The target is a 4-phosphopantetheinyl transferase family protein from Winogradskyella sp., possibly one domain of it: MVANDIVDLEYSRKHKNFSRPRLITKLFSDKEQQYILNSDDVFFNCCYLWSIKESAYKLYVQSSSERFFRPDLFQINLDHTSAEVTFKSFKCLVKTEITKDFIYSEAFWKKTNHLSSTFMLSSTDYAVQSRETRNKLIDNMSLQLGVESSSLSIKKSSNGIPSMYYYDLPLNSSISLTHHGRFGAYSYSLK

The starting design is a 63-residue minibinder: MEEKLEKIKKEMSKTPAGKRNFDDFKEIFTEEDLKNASDDEIKDYIDSFLSWVDGGLPISLFE

Modelled complex:
Amino acid sequence: MVANDIVDLEYSRKHKNFSRPRLITKLFSDKEQQYILNSDDVFFNCCYLWSIKESAYKLYVQSSSERFFRPDLFQINLDHTSAEVTFKSFKCLVKTEITKDFIYSEAFWKKTNHLSSTFMLSSTDYAVQSRETRNKLIDNMSLQLGVESSSLSIKKSSNGIPSMYYYDLPLNSSISLTHHGRFGAYSYSLK
Amino acid sequence: MEEKLEKIKKEMSKTPAGKRNFDDFKEIFTEEDLKNASDDEIKDYIDSFLSWVDGGLPISLFE
């Protein structure tokens, strides 16, 4: 299983100030707050740790189907090239790509072959962005499976968890979609 | 404080997710957090809360 999150840094600076003191205390553990507040770039590190937490929580929701607001309990342990996130008995790994424009995080339980892509979106309209991101996943996955793109569709469970379908048959696959600001991404694993 | 909370409730009610989660929002962002917060600060609290409780939900298939 895989989950992802993308953060447009410029969009975030304009539209969401993660570095507000009251917000930092609600979103991050004491250890994470010290990491952020002792850093050279508080805003950037808020975005960085948030992307890790969001991707991990998204993975947690896929397995638990539970939704609640306790980002401070999804605790990050940074390693040189990756992160580990823990919440009670839940544990996952997160890998992150940082560019000048975005932060992209992927959460997973164990090393598996999965495919992913990050891309610039062609529109600022939210619904168009959503459709573009879905279409890019469908196009890539249909190519990998050797099927027509029209044979694939994405449907949500009652808990909002997406699954890929081949006509009316659910595929044994894990998919994740995200977009923020100018950027979209998908990630998926095949059985 | 009641007036400020009614403003927040009205804003959150613009979406189904905000409407479902207003009571939880009040438990997380207390009177201490809100009493001197600007409208922009409160917007950031709402946006961060809703981003999380929607849980990295995928892009809407119906929008």

The site combines a hydrophobic surface, including target Leu23, Leu27, Trp50, Tyr57 and Phe69, with a basic border that includes Lys16, Arg20, Arg22 and Lys26. The binder's fourth helix lies across it and places Trp52 among the target's aromatic residues. Acidic side chains on the third and fourth helices pair with the border, while the binder's C-terminal loop reaches toward target Arg134, Lys156 and His179.

All structures and outcomes come from computational prediction, and none has been measured experimentally. Mutations are always in the binder, and each mutant is built on and compared with the best design so far.

## Mutant 1: Asp40Trp/Ser48His

Asp40Trp/Ser48His, in the fourth helix, ranks lower than the starting design and is discarded. Trp40 rests against target Arg20, which the aspartate only grazed. His48 adds target Phe18 and Trp50 to the serine's contacts with Leu23 and Leu27, while binder Tyr45 loses target Arg22. The larger side chains may crowd the helix, but their separate effects are unknown.

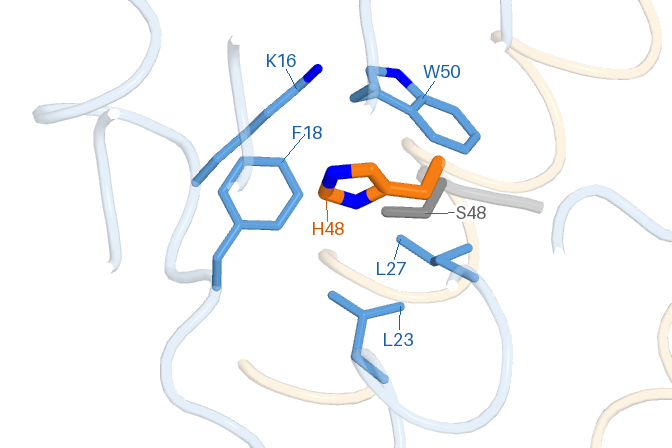
Ser48His with target Lys16, Phe18, Leu23, Leu27 and Trp50, showing the old side chain in gray, the new one in orange and target residues in blue. In every panel, a dashed line is a polar contact in that particular model; the discussion ignores those that don't recur across predictions.

## Mutant 2: Asn21Met

Asn21Met is predicted to be beneficial and is carried forward. The asparagine, in the second helix, has no stable contact with the target, whereas methionine just reaches target Arg67 and Phe68. Binder Glu32 meanwhile loses its salt bridge to target Arg22. A flexible, nonpolar side chain may suit this edge of the site, although such light contacts do not fully explain the gain.

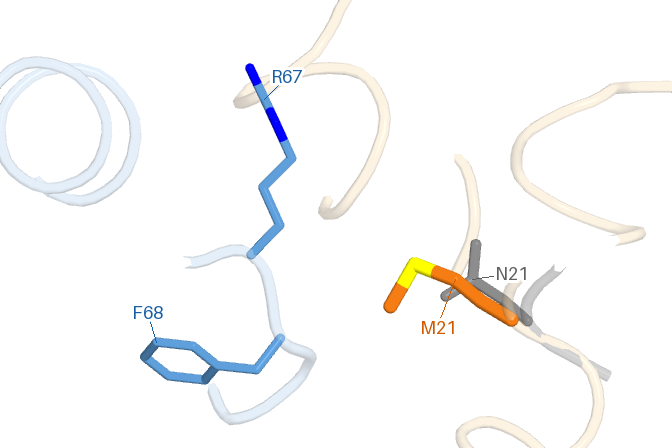
Asn21Met with target Arg67 and Phe68.

## Mutant 3: Gly55Val/Leu57Met

Gly55Val/Leu57Met leaves predicted affinity about the same and is not kept. Both positions are in the C-terminal loop. Val55 lies against target Tyr57, Lys58 and Val61, where glycine made only marginal contacts, and Met57 exchanges the leucine's partners, target Arg67 and Gly160, for Pro162 and Leu177. The new hydrophobic packing brings no evident net benefit.

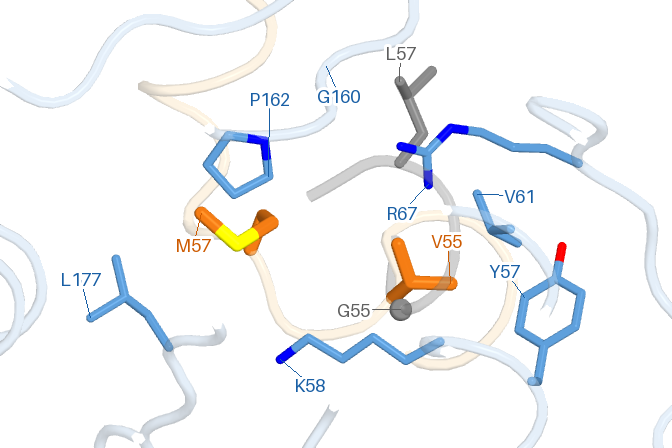
Gly55Val/Leu57Met with target Tyr57, Lys58, Val61, Pro162 and Leu177, the old binder superimposed on the new pose.

## Mutant 4: Ser60Ala

Ser60Ala is predicted to be neutral, so serine stays. Removing the hydroxyl from this loop residue ends its contact with target Tyr126, which suggests that the contact contributes little.

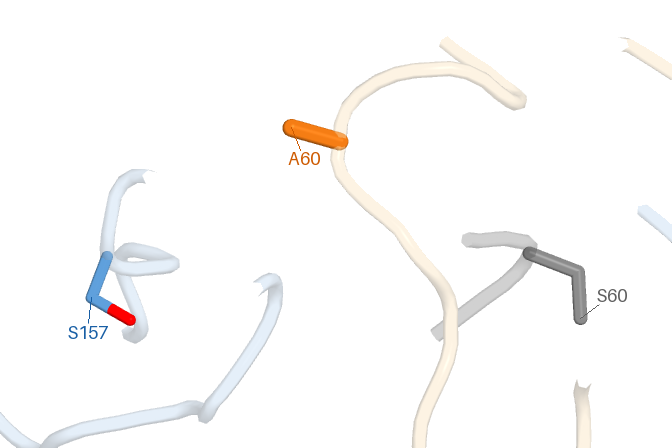
Ser60Ala with target Ser157, the old binder superimposed on the new pose.

## Mutant 5: Ser51Arg/Leu61Thr

Ser51Arg/Leu61Thr ranks higher and becomes the best design so far. In the fourth helix, Ser51 hydrogen bonds to target Glu54. The longer, positively charged arginine instead forms a salt bridge with target Asp5, hydrogen bonds to His180 and the Ile6 backbone, and lies against Trp50.

In the loop, Thr61 makes a backbone hydrogen bond to target Lys156, where leucine had no persistent contact, and the backbone of binder Gly55 gains one to target Lys58. This comparison cannot assign the benefit to either mutation.

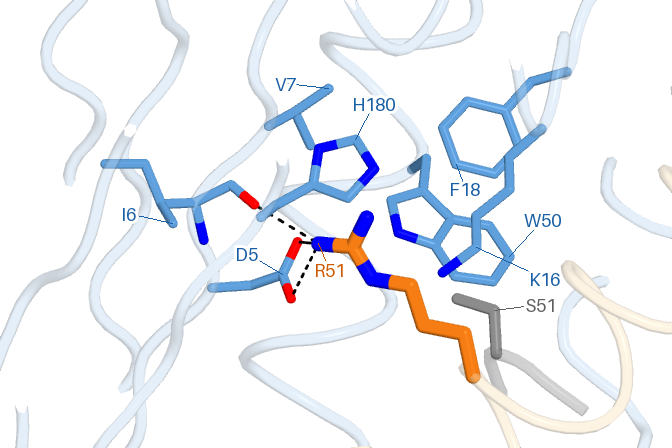
Ser51Arg with target Asp5, Ile6, Lys16, Trp50 and His180.

## Mutant 6: Ser48Val/Asp54Glu

Ser48Val/Asp54Glu is predicted to stabilize the complex, and both mutations are kept. Ser48 contacts only target Leu23 in the preceding design, whereas valine also meets Lys16, Phe18, Leu27 and Trp50. Nearby, binder Asp44 gains a hydrogen bond to the backbone of target Asn17, and binder Arg51 meets target Lys16.

At the end of the fourth helix, position 54 only brushes target Arg67 with either acid. A compact nonpolar side chain filling a largely hydrophobic pocket is thus the more plausible cause, although valine is not tested alone.

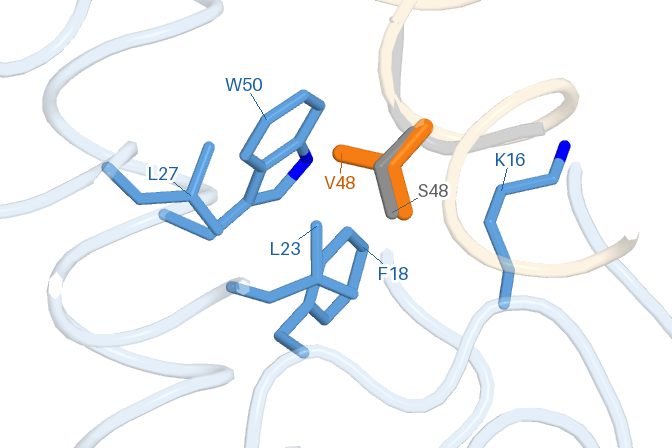
Ser48Val with target Lys16, Phe18, Leu23, Leu27 and Trp50.

## Mutant 7: Arg20Lys

Arg20Lys ranks about level with the best design so far and is not adopted. Neither side chain at this position in the binder's second helix holds a contact with the target, and the positive charge is conserved.

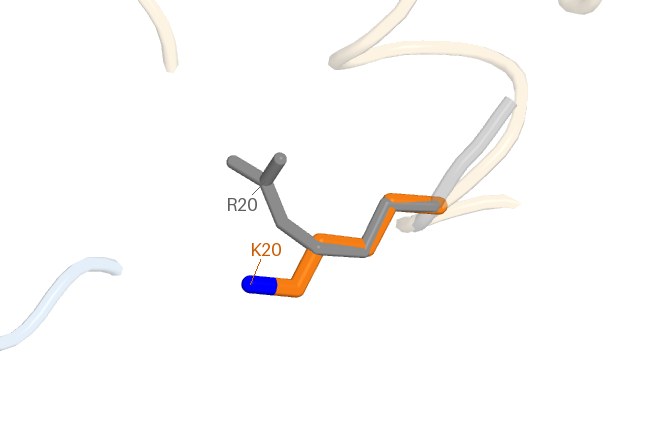
Arg20Lys in the binder, with no target residue near enough to show.

## Mutant 8: Arg51Ser

The reversion Arg51Ser is predicted to be neutral, and arginine remains. Serine gives up the contacts with target Asp5, Ile6, Trp50 and His180, but it hydrogen bonds to target Lys16, beside which arginine placed a like charge. Relief of that repulsion may offset the losses. Despite its extensive contacts, Arg51 appears dispensable in this background.

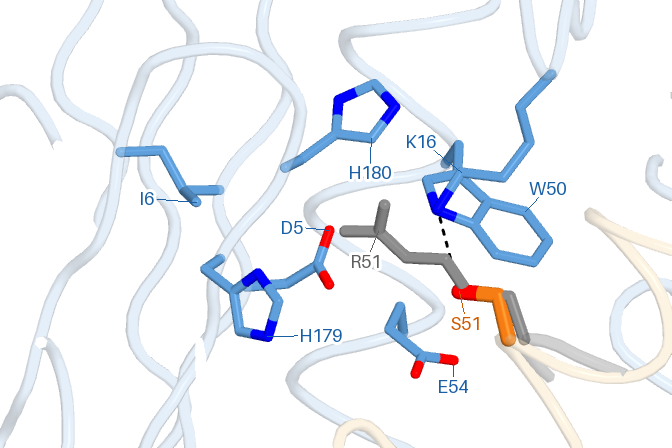
Arg51Ser with target Asp5, Ile6, Lys16, Trp50 and His180.

## Mutant 9: Thr61Leu

With the reversion Thr61Leu, predicted affinity is essentially unchanged, so threonine stays. Thr61 now only skims target Ser130 and Arg134, while leucine contacts target Lys156 and makes a backbone hydrogen bond to it. That bond therefore does not require threonine. Neither half of Ser51Arg/Leu61Thr seems individually necessary at this stage, leaving the earlier gain unexplained.

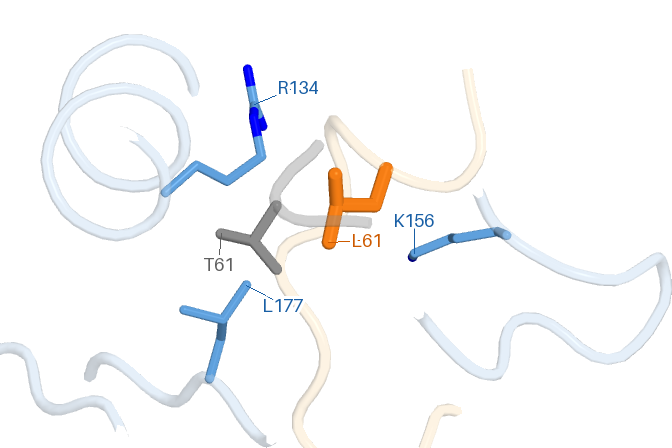
Thr61Leu with target Arg134, Lys156 and Leu177, the old binder superimposed on the new pose.

## Mutant 10: Tyr45Trp/Gly55Pro

Tyr45Trp/Gly55Pro is predicted to be strongly deleterious and is dropped. In the fourth helix, Trp45 retains the tyrosine's packing against target Arg22 and Leu23. Just past the helix, Pro55 presses on target Tyr57 and Lys58, which glycine scarcely reached. Binder Asp44, however, loses its hydrogen bonds to the backbone of target Lys16 and Asn17, and binder Arg51 no longer rests against that lysine. The bulkier ring, the restricted proline backbone or both may displace the helix.

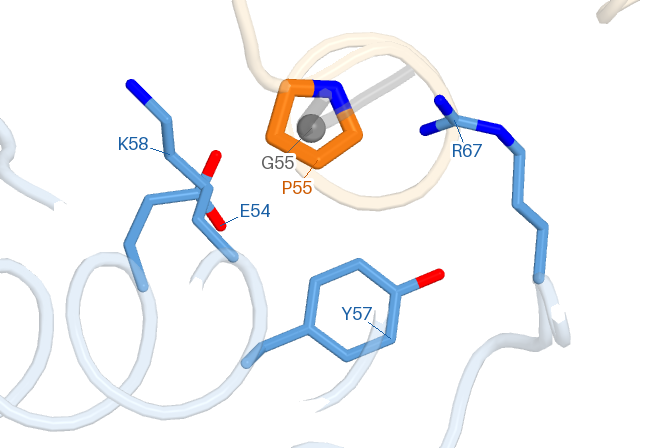
Gly55Pro with target Glu54, Tyr57, Lys58 and Arg67.

## Mutant 11: Asp44Asn/Arg51Ser

By the model, Asp44Asn/Arg51Ser is far less likely to bind, and it is not kept. Asp44 forms a salt bridge with target Arg20 and hydrogen bonds to the backbone of Lys16 and Asn17. Uncharged asparagine loses the bridge and bonds instead to target Asn17 and the Phe18 backbone. Ser51 trades the arginine's contacts for a hydrogen bond to target Glu54, and binder Asp47 and Val48 both lose target Lys16.

Because Arg51Ser alone is neutral, the loss points to Asp44Asn, by itself or in combination with the serine. A negative charge here probably helps hold the target's basic loop.

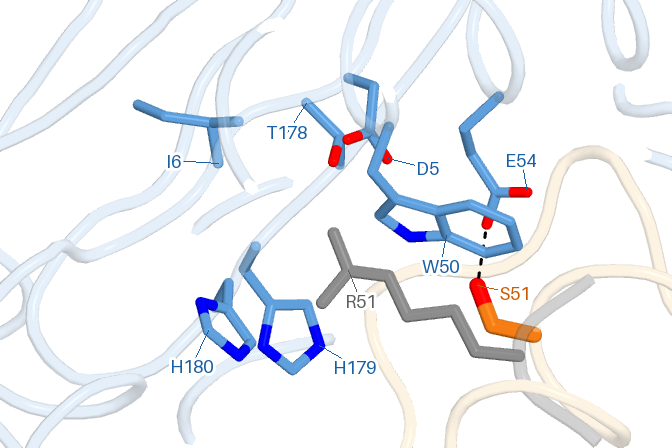
Arg51Ser with target Asp5, Ile6, Trp50, Glu54 and His180.

## Mutant 12: Leu57Arg/Phe62Glu

Leu57Arg/Phe62Glu makes no clear difference to the ranking and is set aside. Arg57 lies against the like-charged target Arg67, which leucine only grazed, and Glu62 abandons the phenylalanine's packing with target Pro162 and Leu177. Binder Ile59 picks up target Ser130 and Leu177, so the loop may compensate by rearranging.

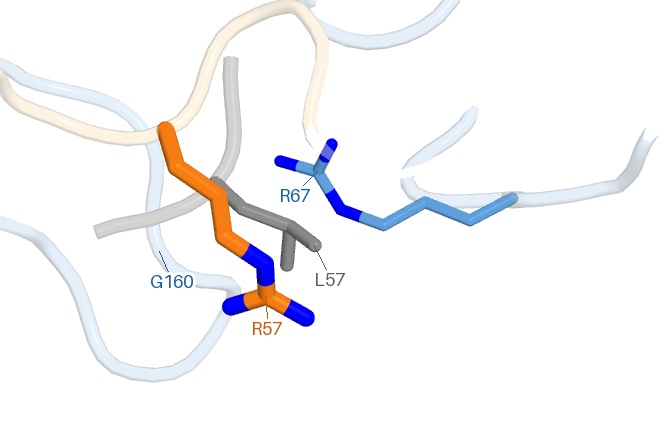
Leu57Arg with target Arg67 and Gly160.

## Mutant 13: Ile28Tyr

Ile28Tyr, in the second helix, is predicted to destabilize the complex, and isoleucine is retained. Tyrosine keeps the backbone hydrogen bond to target Lys26 and the packing against Phe69, and adds contacts with Lys26 and Arg70. Elsewhere, binder Asp33 loses its salt bridge to target Arg22, and binder Asp44 separates from target Lys16. Accommodating the large ring may cost more in these polar interactions than it returns locally.

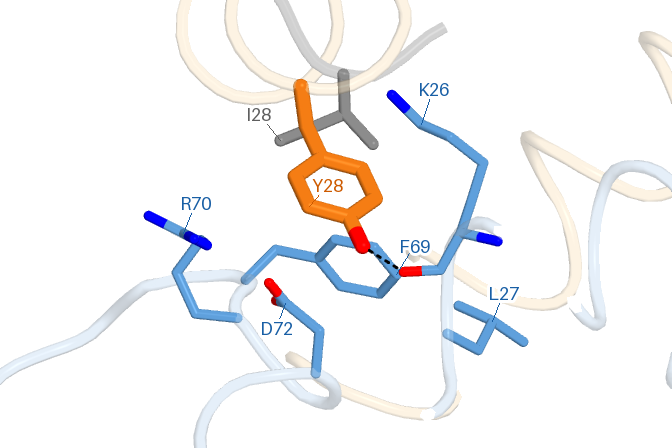
Ile28Tyr with target Lys26, Leu27, Phe69, Arg70 and Asp72.

## Mutant 14: Phe49Met

For Phe49Met, predicted affinity is lower, so phenylalanine stays. Both side chains reach from the fourth helix to target Phe69, and the mutant even gains a salt bridge between binder Glu41 and target Arg20. The contacts alone do not explain the loss, although an aromatic ring may fit against target Phe69 better than a flexible methionine.

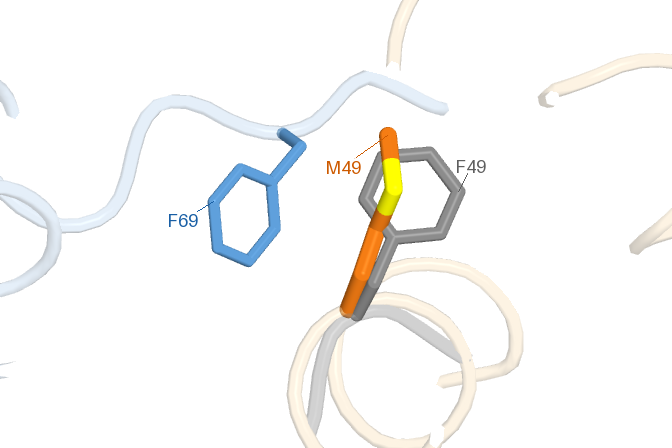
Phe49Met with target Phe69.

## Mutant 15: Tyr45His/Val48Leu

Tyr45His/Val48Leu ranks far lower and is discarded. The smaller, more polar histidine loses the tyrosine's packing against target Arg22 and Leu23. Leu48 keeps the valine's hydrophobic partners but not target Lys16, and binder Asp44 loses its hydrogen bonds to the backbone of target Lys16 and Asn17. Lost packing at position 45, excess bulk at position 48 or both could be responsible.

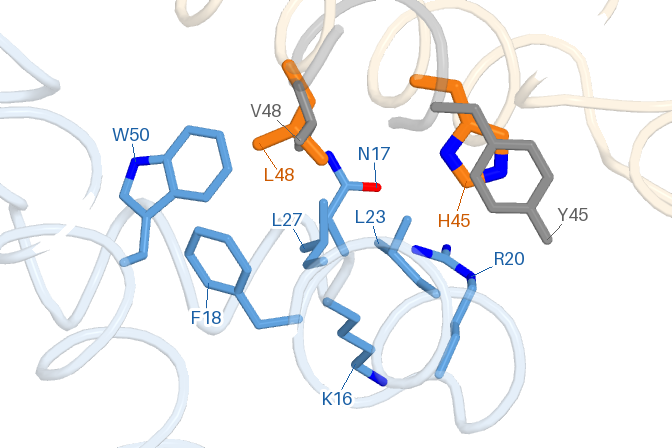
Tyr45His/Val48Leu with target Lys16, Asn17, Phe18, Leu23, Leu27 and Trp50.

## Final design and interface preferences

The best design overall carries Asn21Met/Ser48Val/Ser51Arg/Asp54Glu/Leu61Thr, ranks far higher than the start and has a confidently predicted interface: MEEKLEKIKKEMSKTPAGKRMFDDFKEIFTEEDLKNASDDEIKDYIDVFLRWVEGGLPISTFE

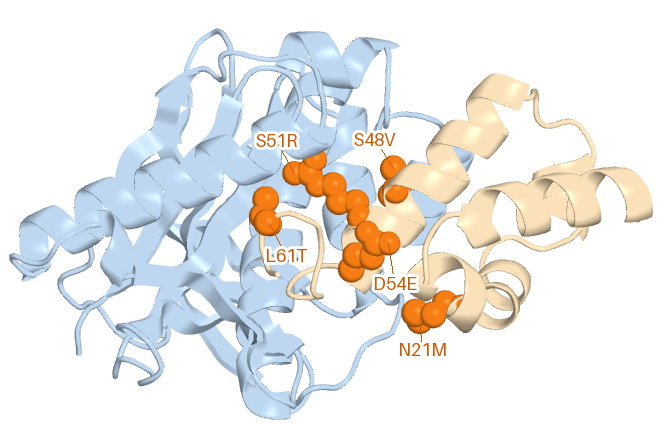
The final complex, with the target in pale blue, the binder in pale orange and side chains that differ from the start as orange spheres.

The predictions favor a binder whose fourth helix carries the interface with closely fitted hydrophobic side chains. Phenylalanine is preferred to methionine at position 49, against target Phe69, with isoleucine preferred to tyrosine at position 28. A compact valine at position 48 and tyrosine at position 45 appear to suit the surface around target Leu23, although both inferences rest on double mutants. Binder Trp52 sits among the target's aromatic residues in the starting and final designs but is never varied. At the periphery, methionine is favored over asparagine at position 21.

The predictions also favor acidic residues facing the basic border, especially binder Asp44 at the target loop from Lys16 to Arg20. Its hydrogen bonds there are lost or rearranged in every mutant that ranks far lower. Position 51 accepts arginine or serine, and the C-terminal loop tolerates most substitutions tried. The changes to avoid are removing the charge at position 44 or the ring at position 49 and adding bulk at position 28, along with, less certainly, going larger than valine at position 48, replacing Tyr45 or placing proline at position 55.